# A nanobody interface on ribosome-binding factor A

The surface covered by the starting nanobody on Gemella ribosome-binding factor A ran across a β-sheet and its neighbouring loops to a helix near the C-terminus. On the sheet, hydrophobic side chains lay between charged ones. Nothing was tested at the bench: all structures and effects on binding were computed.

Target sequence: MSELRVNRLAEQIKKEITYVLATKVKNHDLGFVTVTEVALTGDYSQAKVFYTVLGGEREKEKTKEAFKKIKGFVKSEVAKKIKIRKFPELIFQYDTTAEYALHIESLIASVSKKENNEE

Starting nanobody: QLQLVESGGGLVQPGGSLRLSCAASGFTFELYNMAWVRQPHGKGLEYIATINFNGSKKYYSDSVKGRFTISRDNAKNTLYLQMNSLKPEDTAMYYCARLQDDGSISDEYKGQGTQVTVSS

Backbone model:
């Protein structure tokens, strides 16, 4: 029951963020972004917003930096539409599940790199 | 501080089953994608499976697909791996891992492991 409420709110947040990004954000570096999932904590304190963006690594980095700049604006706009007492902190994260072949390779490479660069 | 503790390993005959558990603490488990990886003795790490934050998406390596099932219980902060139809080549140290924001794993986000031995 409480899990159902969290999931419903997460879907509302997903829809409102998508709308705000498409219609109200003018940041050129955001790129062509798709919000794929929203993970909301049970106490509504944090919402992790998973996204993809069209392009390569340079586009991913531009989008990541753009989210840092627009995070407060997006939160403010969504909060106008979703009236809850505790507004979740928004955390934007690239969704690697859409690239699961590269995701597998990243899992292997990251472990090897950390071992070589450990200080 | 982040802590991942694997359990449930042991000795098993070929064709047998085991269920691994990973108890997580020190982070908001329900916000993170998780993975199982394994390391056969004297070899590098091998990817097994990933699961997204709410368990709705699961991905498996070809070597375990159809035999292993990843799952999670966010209320208990626990990740699971059900291993069926075990083979000698499944013998390895098994690790639970939290995926970093770029989908990678580091030793800082990996547990100490549980040994699975499949002997024929």
């Amino acid at each position: 029951m409480s899990e159902l409420r969290v999931n419903r709110l997460a879907e509302q947040i997903k829809k409102e963020i998508t709308y705000v990004l498409a219609t109200k954000v003018k940041n050129h570096d955001l790129g062509f972004v798709t919000v794929t999932e929203v993970a909301l904590t049970g106490d509504y304190s944090q919402a992790k917003v998973f996204y993809t963006v069209l392009g390569g690594e340079r586009e991913k980095e531009k989008t990541k930096e753009a989210f840092k700049k627009i995070k407060g604006f997006v939160k403010s706009e969504v909060a106008k539409k979703i009236k809850i007492r505790k507004f979740p902190e928004l955390i934007f994260q690239y969704d690697t599940t859409a690239e699961y072949a590269l995701h597998i390779e990243s899992l292997i490479a990251s472990v090897s790199k950390k071992e070589n660069n450990e200080e | 501080q982040l802590q991942l503790v694997e359990s449930g390993g042991g000795l098993v005959q070929p064709g047998g089953s085991l269920r691994l558990s990973c108890a997580a603490s020190g982070f908001t488990f329900e916000l993170y994608n998780m993975a199982w990886v394994r390391q056969p003795h004297g070899k590098g790490l091998e990817y097994i499976a990933t699961i997204n934050f709410n368990g709705s998406k699961k991905y498996y390596s070809d070597s375990v697909k159809g035999r292993f099932t990843i799952s999670r219980d966010n209320a208990k902060n626990t990740l699971y791996l059900q291993m069926n139809s075990l083979k000698p080549e499944d013998t390895a140290m098994y690790y639970c891992a939290r995926l970093q924001d770029d989908g990678s794993i580091s030793d800082e986000y990996k547990g100490q492991g549980t040994q699975v031995t499949v002997s024929s």

Residues are numbered sequentially along each chain, without an antibody scheme. Each mutant was made from, and compared with, the current lead, meaning the best design up to that point.

## 1. L31K

Binder Leu31 rested against target Ala39, Thr41, Gln46 and Lys48, with a backbone hydrogen bond to that lysine. L31K was expected to weaken binding and was discarded. No reliable pose emerged, but a positive charge beside target Lys48 was plausibly unfavourable.

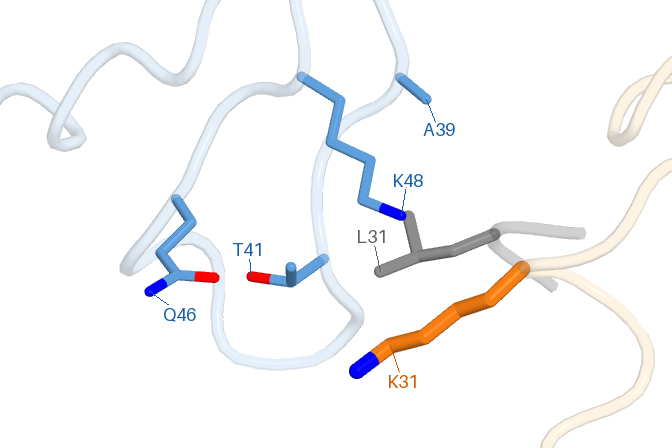
L31K, with the old side chain in gray, the new in orange, and target Ala39, Thr41, Gln46 and Lys48 in blue. Each close-up shows one of several predicted models, with close polar atoms joined by dashes; the text counts only contacts that most of the models share.

## 2. L31D

L31D placed the opposite charge on the same patch. On assessment, the mutant was predicted to underperform the current lead, so Leu31 stayed. The pose was again uncertain. That both charges fared poorly suggested a need for nonpolar packing here.

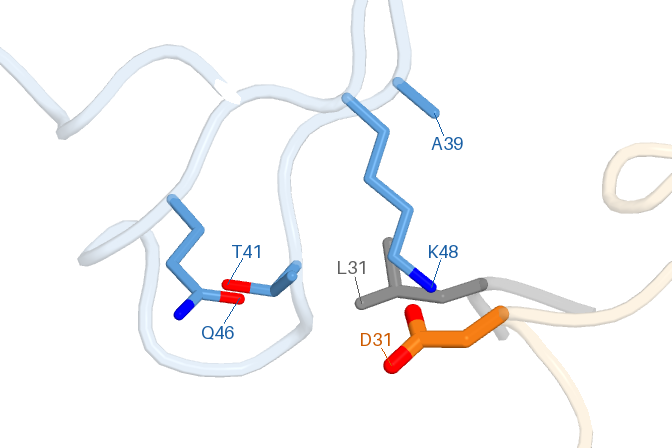
L31D beside target Ala39, Thr41, Gln46 and Lys48.

## 3. Y32E

Binder Tyr32 only grazed target Lys48. According to the structural model, Y32E greatly increased binding, and the mutant became the current lead. Glu32 formed a salt bridge with that lysine, the likely source of the gain. The pose shifted: binder Leu31 lost its backbone hydrogen bond but reached target Leu40, binder Thr50 bonded to the backbone of target Thr97, and binder Tyr59 met target Ala98.

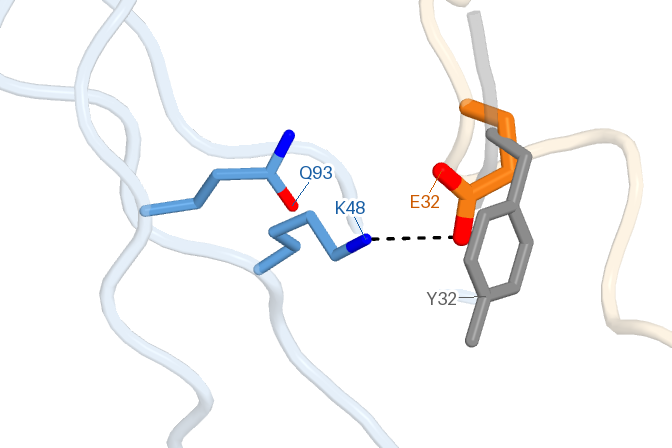
Y32E with target Lys48 and Gln93.

## 4. F53Y

Binder Phe53 lay on target Glu37, Val38, Ala39 and Phe50. F53Y was expected to weaken binding and was not kept. Tyr53 hydrogen-bonded to target Glu37 but left Val38, and contacts with target Leu40, Thr96 and Thr97 were lost elsewhere. The new bond probably did not repay the disturbed packing.

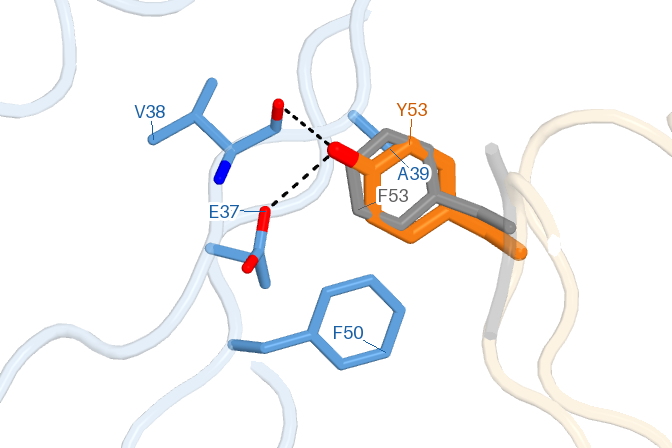
F53Y among target Glu37, Val38, Ala39 and Phe50.

## 5. T50A, N52D and D101I

Binder Thr50 bonded to the backbone of target Thr97 and touched target Tyr100, while binder Asn52 brushed target Glu37 and Thr97. Binder Asp101 paired with target Lys64 and lay against Gln93 and Tyr94. Assessed together, T50A, N52D and D101I were predicted to fall far below the current lead and were dropped. The mutant could not be placed reliably. Lost polar interactions may have mattered, but no edit could be singled out.

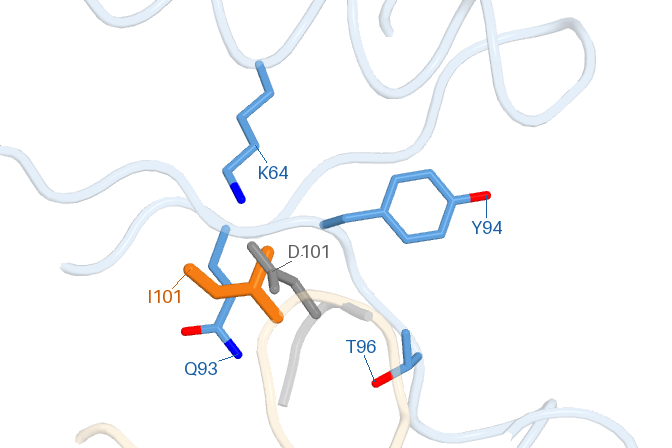
D101I, with the mutant laid onto the earlier design's pose, near target Lys64, Gln93, Tyr94 and Thr96.

## 6. L99F

Binder Leu99 contacted target Thr97 and Tyr100. In the structural model, L99F increased binding, and it was carried forward. Phe99 kept both contacts, and new backbone hydrogen bonds joined binder Phe99 and Gln100 to target Gln93, binder Asp101 to target Tyr94, and binder Gly103, in place of Gln100, to target Thr96. The larger ring apparently helped seat this binder loop along the target chain.

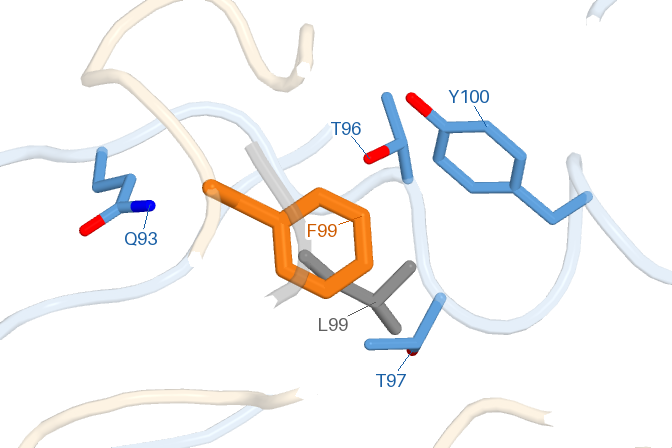
L99F with target Gln93, Thr96, Thr97 and Tyr100.

## 7. N33R

Binder Asn33 sat against target Phe50 and Thr97. N33R was expected to leave binding much as it was, and the current lead stood. Arg33 retained target Phe50, formed a salt bridge with Asp95 and hydrogen-bonded to Thr96 and Thr97. However, the pose shifted and contacts with target Ala98 and Ile104 were lost, perhaps cancelling the benefit.

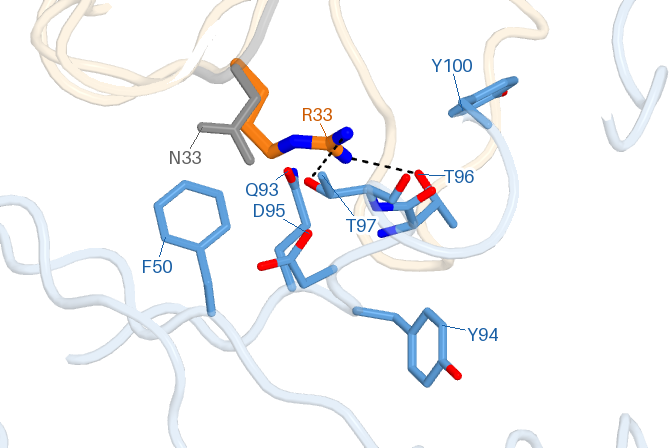
N33R with target Phe50, Asp95, Thr96 and Thr97.

## 8. E30D

Binder Glu30 touched target Thr41 and hydrogen-bonded to the backbone of Gly42. When assessed, E30D was predicted to perform like the current lead and was not adopted. The shorter Asp30 gave up both contacts and only skimmed target Ala39, which suggested that they contributed little.

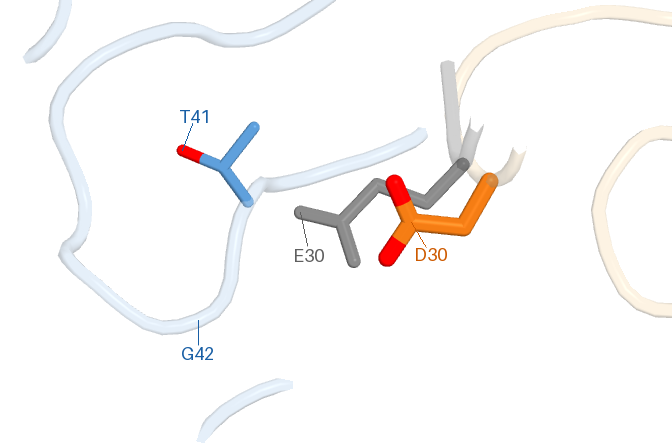
E30D beside target Thr41 and Gly42.

## 9. E30L, F53V and D101H

Binder Glu30 contacted target Thr41 and Gly42, binder Phe53 covered target Glu37 to Ala39 and Phe50, and binder Asp101 bonded to target Lys64 and Tyr94. According to the model, E30L, F53V and D101H together left binding essentially unaffected, and none was retained.

Leu30 still touched target Thr41 and Val53 kept target Ala39 and Phe50, but His101 made only glancing contacts. Target Glu37 exchanged its salt bridge with binder Lys57 for a hydrogen bond with binder Asn54. The generally sparser contacts did not explain the unchanged outcome.

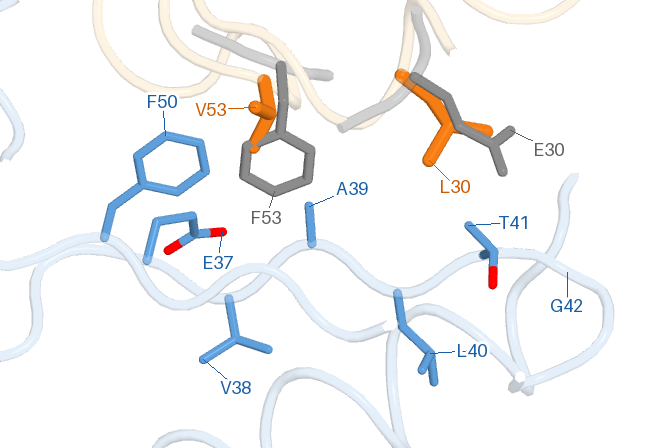
F53V and E30L with target Glu37 to Gly42 and Phe50.

## 10. N33L

N33L put a nonpolar residue where binder Asn33 met target Phe50 and Thr97. The edit was expected to weaken binding and was rejected. Leu33 kept both neighbours and binder Thr28 gained a hydrogen bond to target Gln46, but binder Phe99 lost its bond to target Gln93, and contacts with target Ala98 and Val111 disappeared. Leucine may have suited the adjacent polar target loop poorly.

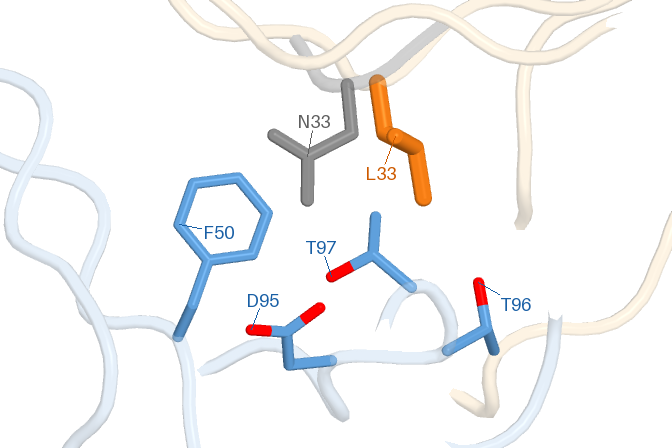
N33L with target Phe50, Asp95, Thr96 and Thr97.

## 11. E32Y, K57N and F99L

Binder Glu32 and Lys57 formed salt bridges with target Lys48 and Glu37, respectively, while binder Phe99 engaged target Gln93, Thr97 and Tyr100. Assessment of E32Y, K57N and F99L predicted a binder far weaker than the current lead, which was kept. No dependable pose was obtained. The loss was consistent with reversing two favourable edits, although the share due to K57N remained unknown.

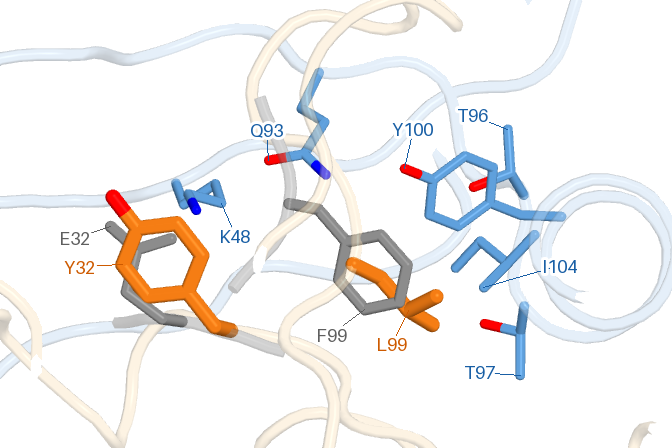
F99L and E32Y with target Lys48, Gln93, Thr97 and Tyr100.

## 12. S106L

Binder Ser106 had no persistent contact with the target. According to the structural model, S106L decreased binding, so serine stayed. Leu106 likewise found no steady partner, and the backbone bond from binder Phe99 to target Gln93 was lost. An indirect effect on loop shape was possible, but local contacts offered no explanation.

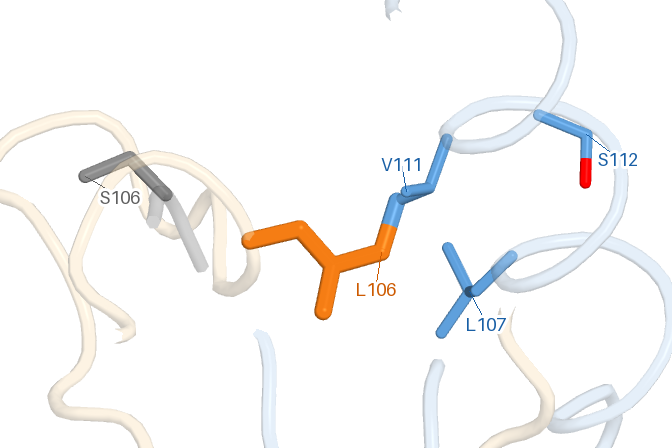
S106L with target Leu107, Val111 and Ser112.

## 13. L31V, N33R and F53W

Binder Leu31 lay on target Ala39 to Thr41, Gln46 and Lys48; binder Asn33 on target Phe50 and Thr97; and binder Phe53 on target Glu37 to Ala39 and Phe50. Together, L31V, N33R and F53W were expected to improve binding, and all three entered the current lead.

In a shifted pose, Val31 kept all of the leucine's partners except target Gln46, which binder Thr28 now touched. Arg33 lay on target Phe50, paired with Asp95 and hydrogen-bonded to Thr97. Trp53 left target Val38 and Phe50 but reached Leu40 and the helical residues Val6, Asn7 and Ala10. Binder Asn54 also bonded to target Asn7, while binder Lys57 lost its salt bridge. The broad indole plausibly helped by spanning sheet and helix, but the gain belonged to the combination, and N33R alone had been neutral.

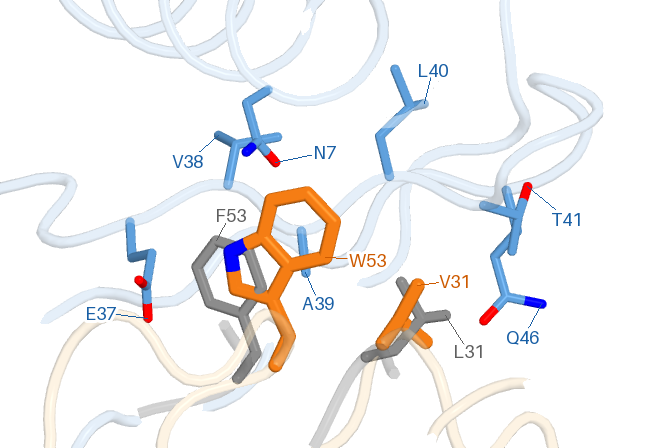
F53W and L31V with target Asn7, Glu37 to Thr41 and Gln46.

## 14. R33Y, N54S and D101E

Binder Arg33 engaged target Phe50, Asp95 and Thr97, binder Asn54 bonded to target Asn7, and binder Asp101 shared a backbone bond with target Tyr94. Assessed jointly, R33Y, N54S and D101E were predicted to underperform the current lead by a wide margin and were discarded.

Tyr33 hydrogen-bonded to target Glu37 but could not form the salt bridge with Asp95. Ser54 had no stable partner, whereas Glu101 preserved the backbone bond. As the pose moved, binder Trp53 left target Val6 and Asn7. Losing both the charge pair and these helix contacts probably outweighed the restored salt bridge of binder Lys57.

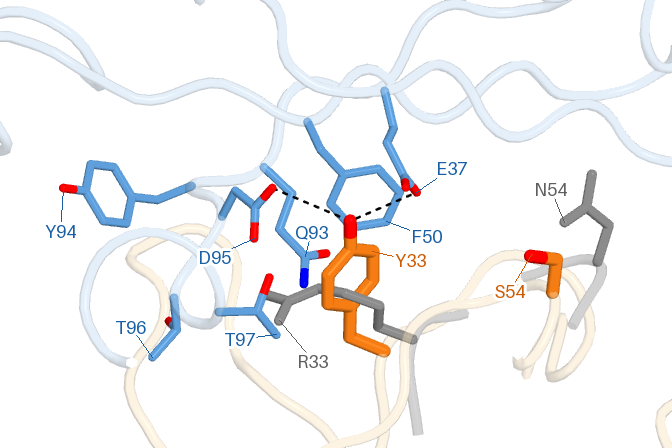
R33Y and N54S with target Glu37, Phe50 and Gln93 to Thr97.

## 15. T28Q

Binder Thr28 rested on target Gln46. In the model, T28Q left binding about the same, and it was not carried forward. Gln28 additionally reached target Thr41, and hydrogen bonds to target Gln93 and Thr96 appeared elsewhere. Such polar contacts may have done little more than replace bonds to water.

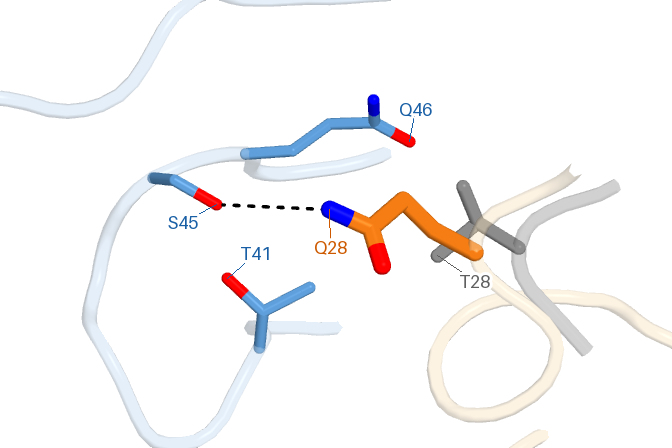
T28Q beside target Thr41, Ser45 and Gln46.

## 16. G103D

The backbone of binder Gly103 hydrogen-bonded to target Thr96. G103D was expected to weaken binding, and glycine was retained. Asp103 lost that bond and scarcely reached target Tyr100. In the altered pose, binder Trp53 left target Asn7, although contacts formed with target Val38 and Ile108. The loop may have needed a backbone conformation that glycine adopts more easily.

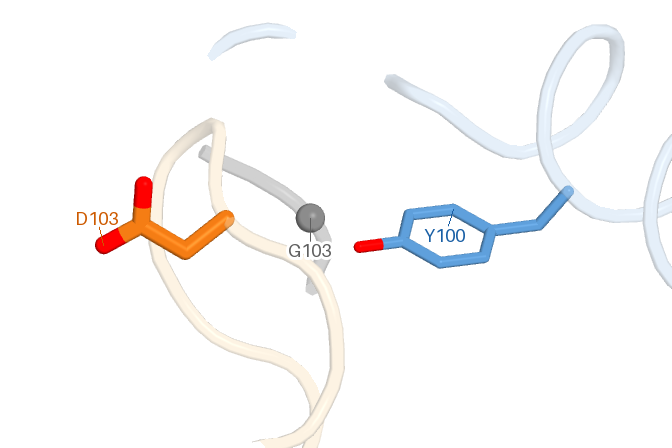
G103D near target Tyr100, with the old binder laid onto the new pose.

## 17. E32D, R33F and W53P

Binder Glu32 and Arg33 paired with target Lys48 and Asp95, respectively, and binder Trp53 spanned the target's sheet and N-terminal helix. On assessment, E32D, R33F and W53P were predicted to trail the current lead and were set aside.

Asp32 kept its salt bridge, but Phe33 offered only packing, against target Glu37, Phe50 and Thr97. The pose shifted, Pro53 touched only the sheet, and binder Asn54 lost target Asn7. Release of target Asp95 and the helix was again a likely cause, though the edits were not separated.

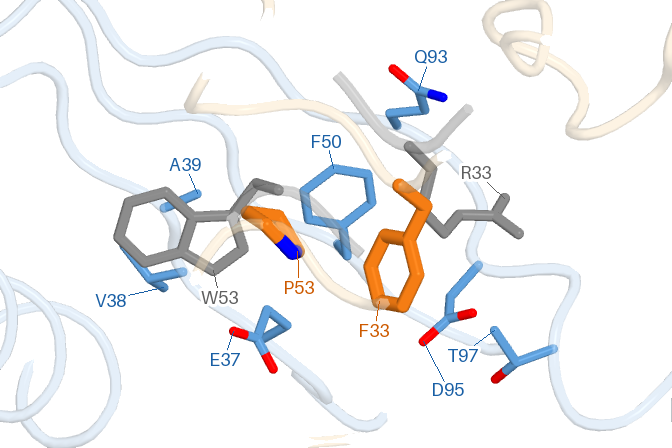
W53P and R33F with target Glu37, Ala39, Phe50, Asp95 and Thr97.

## 18. T28S

T28S removed a methyl group from binder Thr28, which lay against target Gln46. According to the structural model, binding was essentially unaffected, and the current lead remained. Ser28 only brushed target Thr41 and Gln46, while binder Arg33 gained a hydrogen bond to target Thr96. As with T28Q, side-chain size seemed to matter little here.

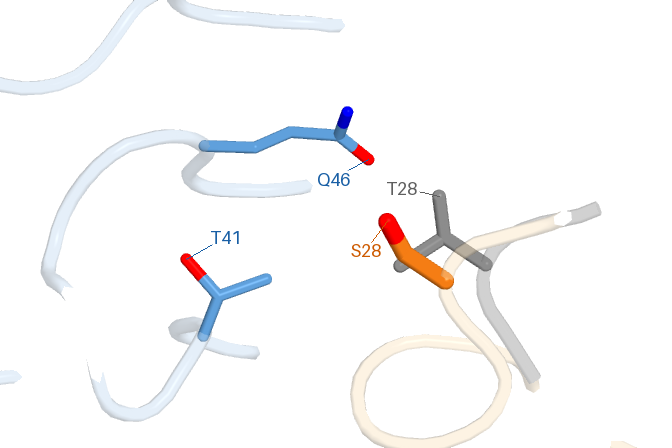
T28S beside target Thr41 and Gln46.

## The final design and the target's preferences

The best design overall was mutant 13, carrying L31V, Y32E, N33R, F53W and L99F. It was predicted to bind far better than the starting nanobody, and its interface was modelled with confidence.

Final sequence: QLQLVESGGGLVQPGGSLRLSCAASGFTFEVERMAWVRQPHGKGLEYIATINWNGSKKYYSDSVKGRFTISRDNAKNTLYLQMNSLKPEDTAMYYCARFQDDGSISDEYKGQGTQVTVSS

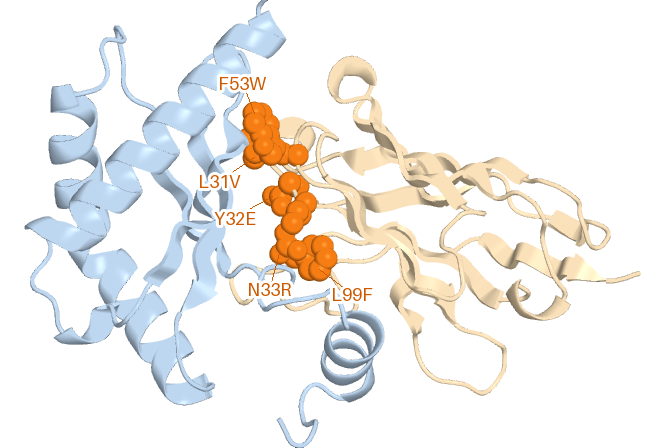
The whole final complex, with the target in pale blue, the binder in pale orange and side chains that differ from the start as orange spheres.

The predictions most clearly favoured an acidic residue at binder position 32, opposite target Lys48, and phenylalanine over leucine at position 99. Each was supported by a single edit. Binder Phe99, Asp101 and Gly103 held target Gln93, Tyr94 and Thr96 through backbone hydrogen bonds, so the shape of that loop appeared important.

As a group, the predictions also favoured a compact nonpolar residue at binder position 31, over target Ala39 and Leu40; arginine at 33, facing target Asp95; and tryptophan at 53, reaching the target's N-terminal helix alongside binder Asn54. Binder positions 28 and 30 tolerated the replacements tried.

The predictions argued against a charge at binder position 31, leucine at 33 or 106, tyrosine at 53 and aspartate at 103. Aromatic residues at 33 and proline at 53 were also disfavoured, though only in combination with other edits. Added hydrogen bonds alone did not ensure better predicted binding, particularly when packing was lost elsewhere.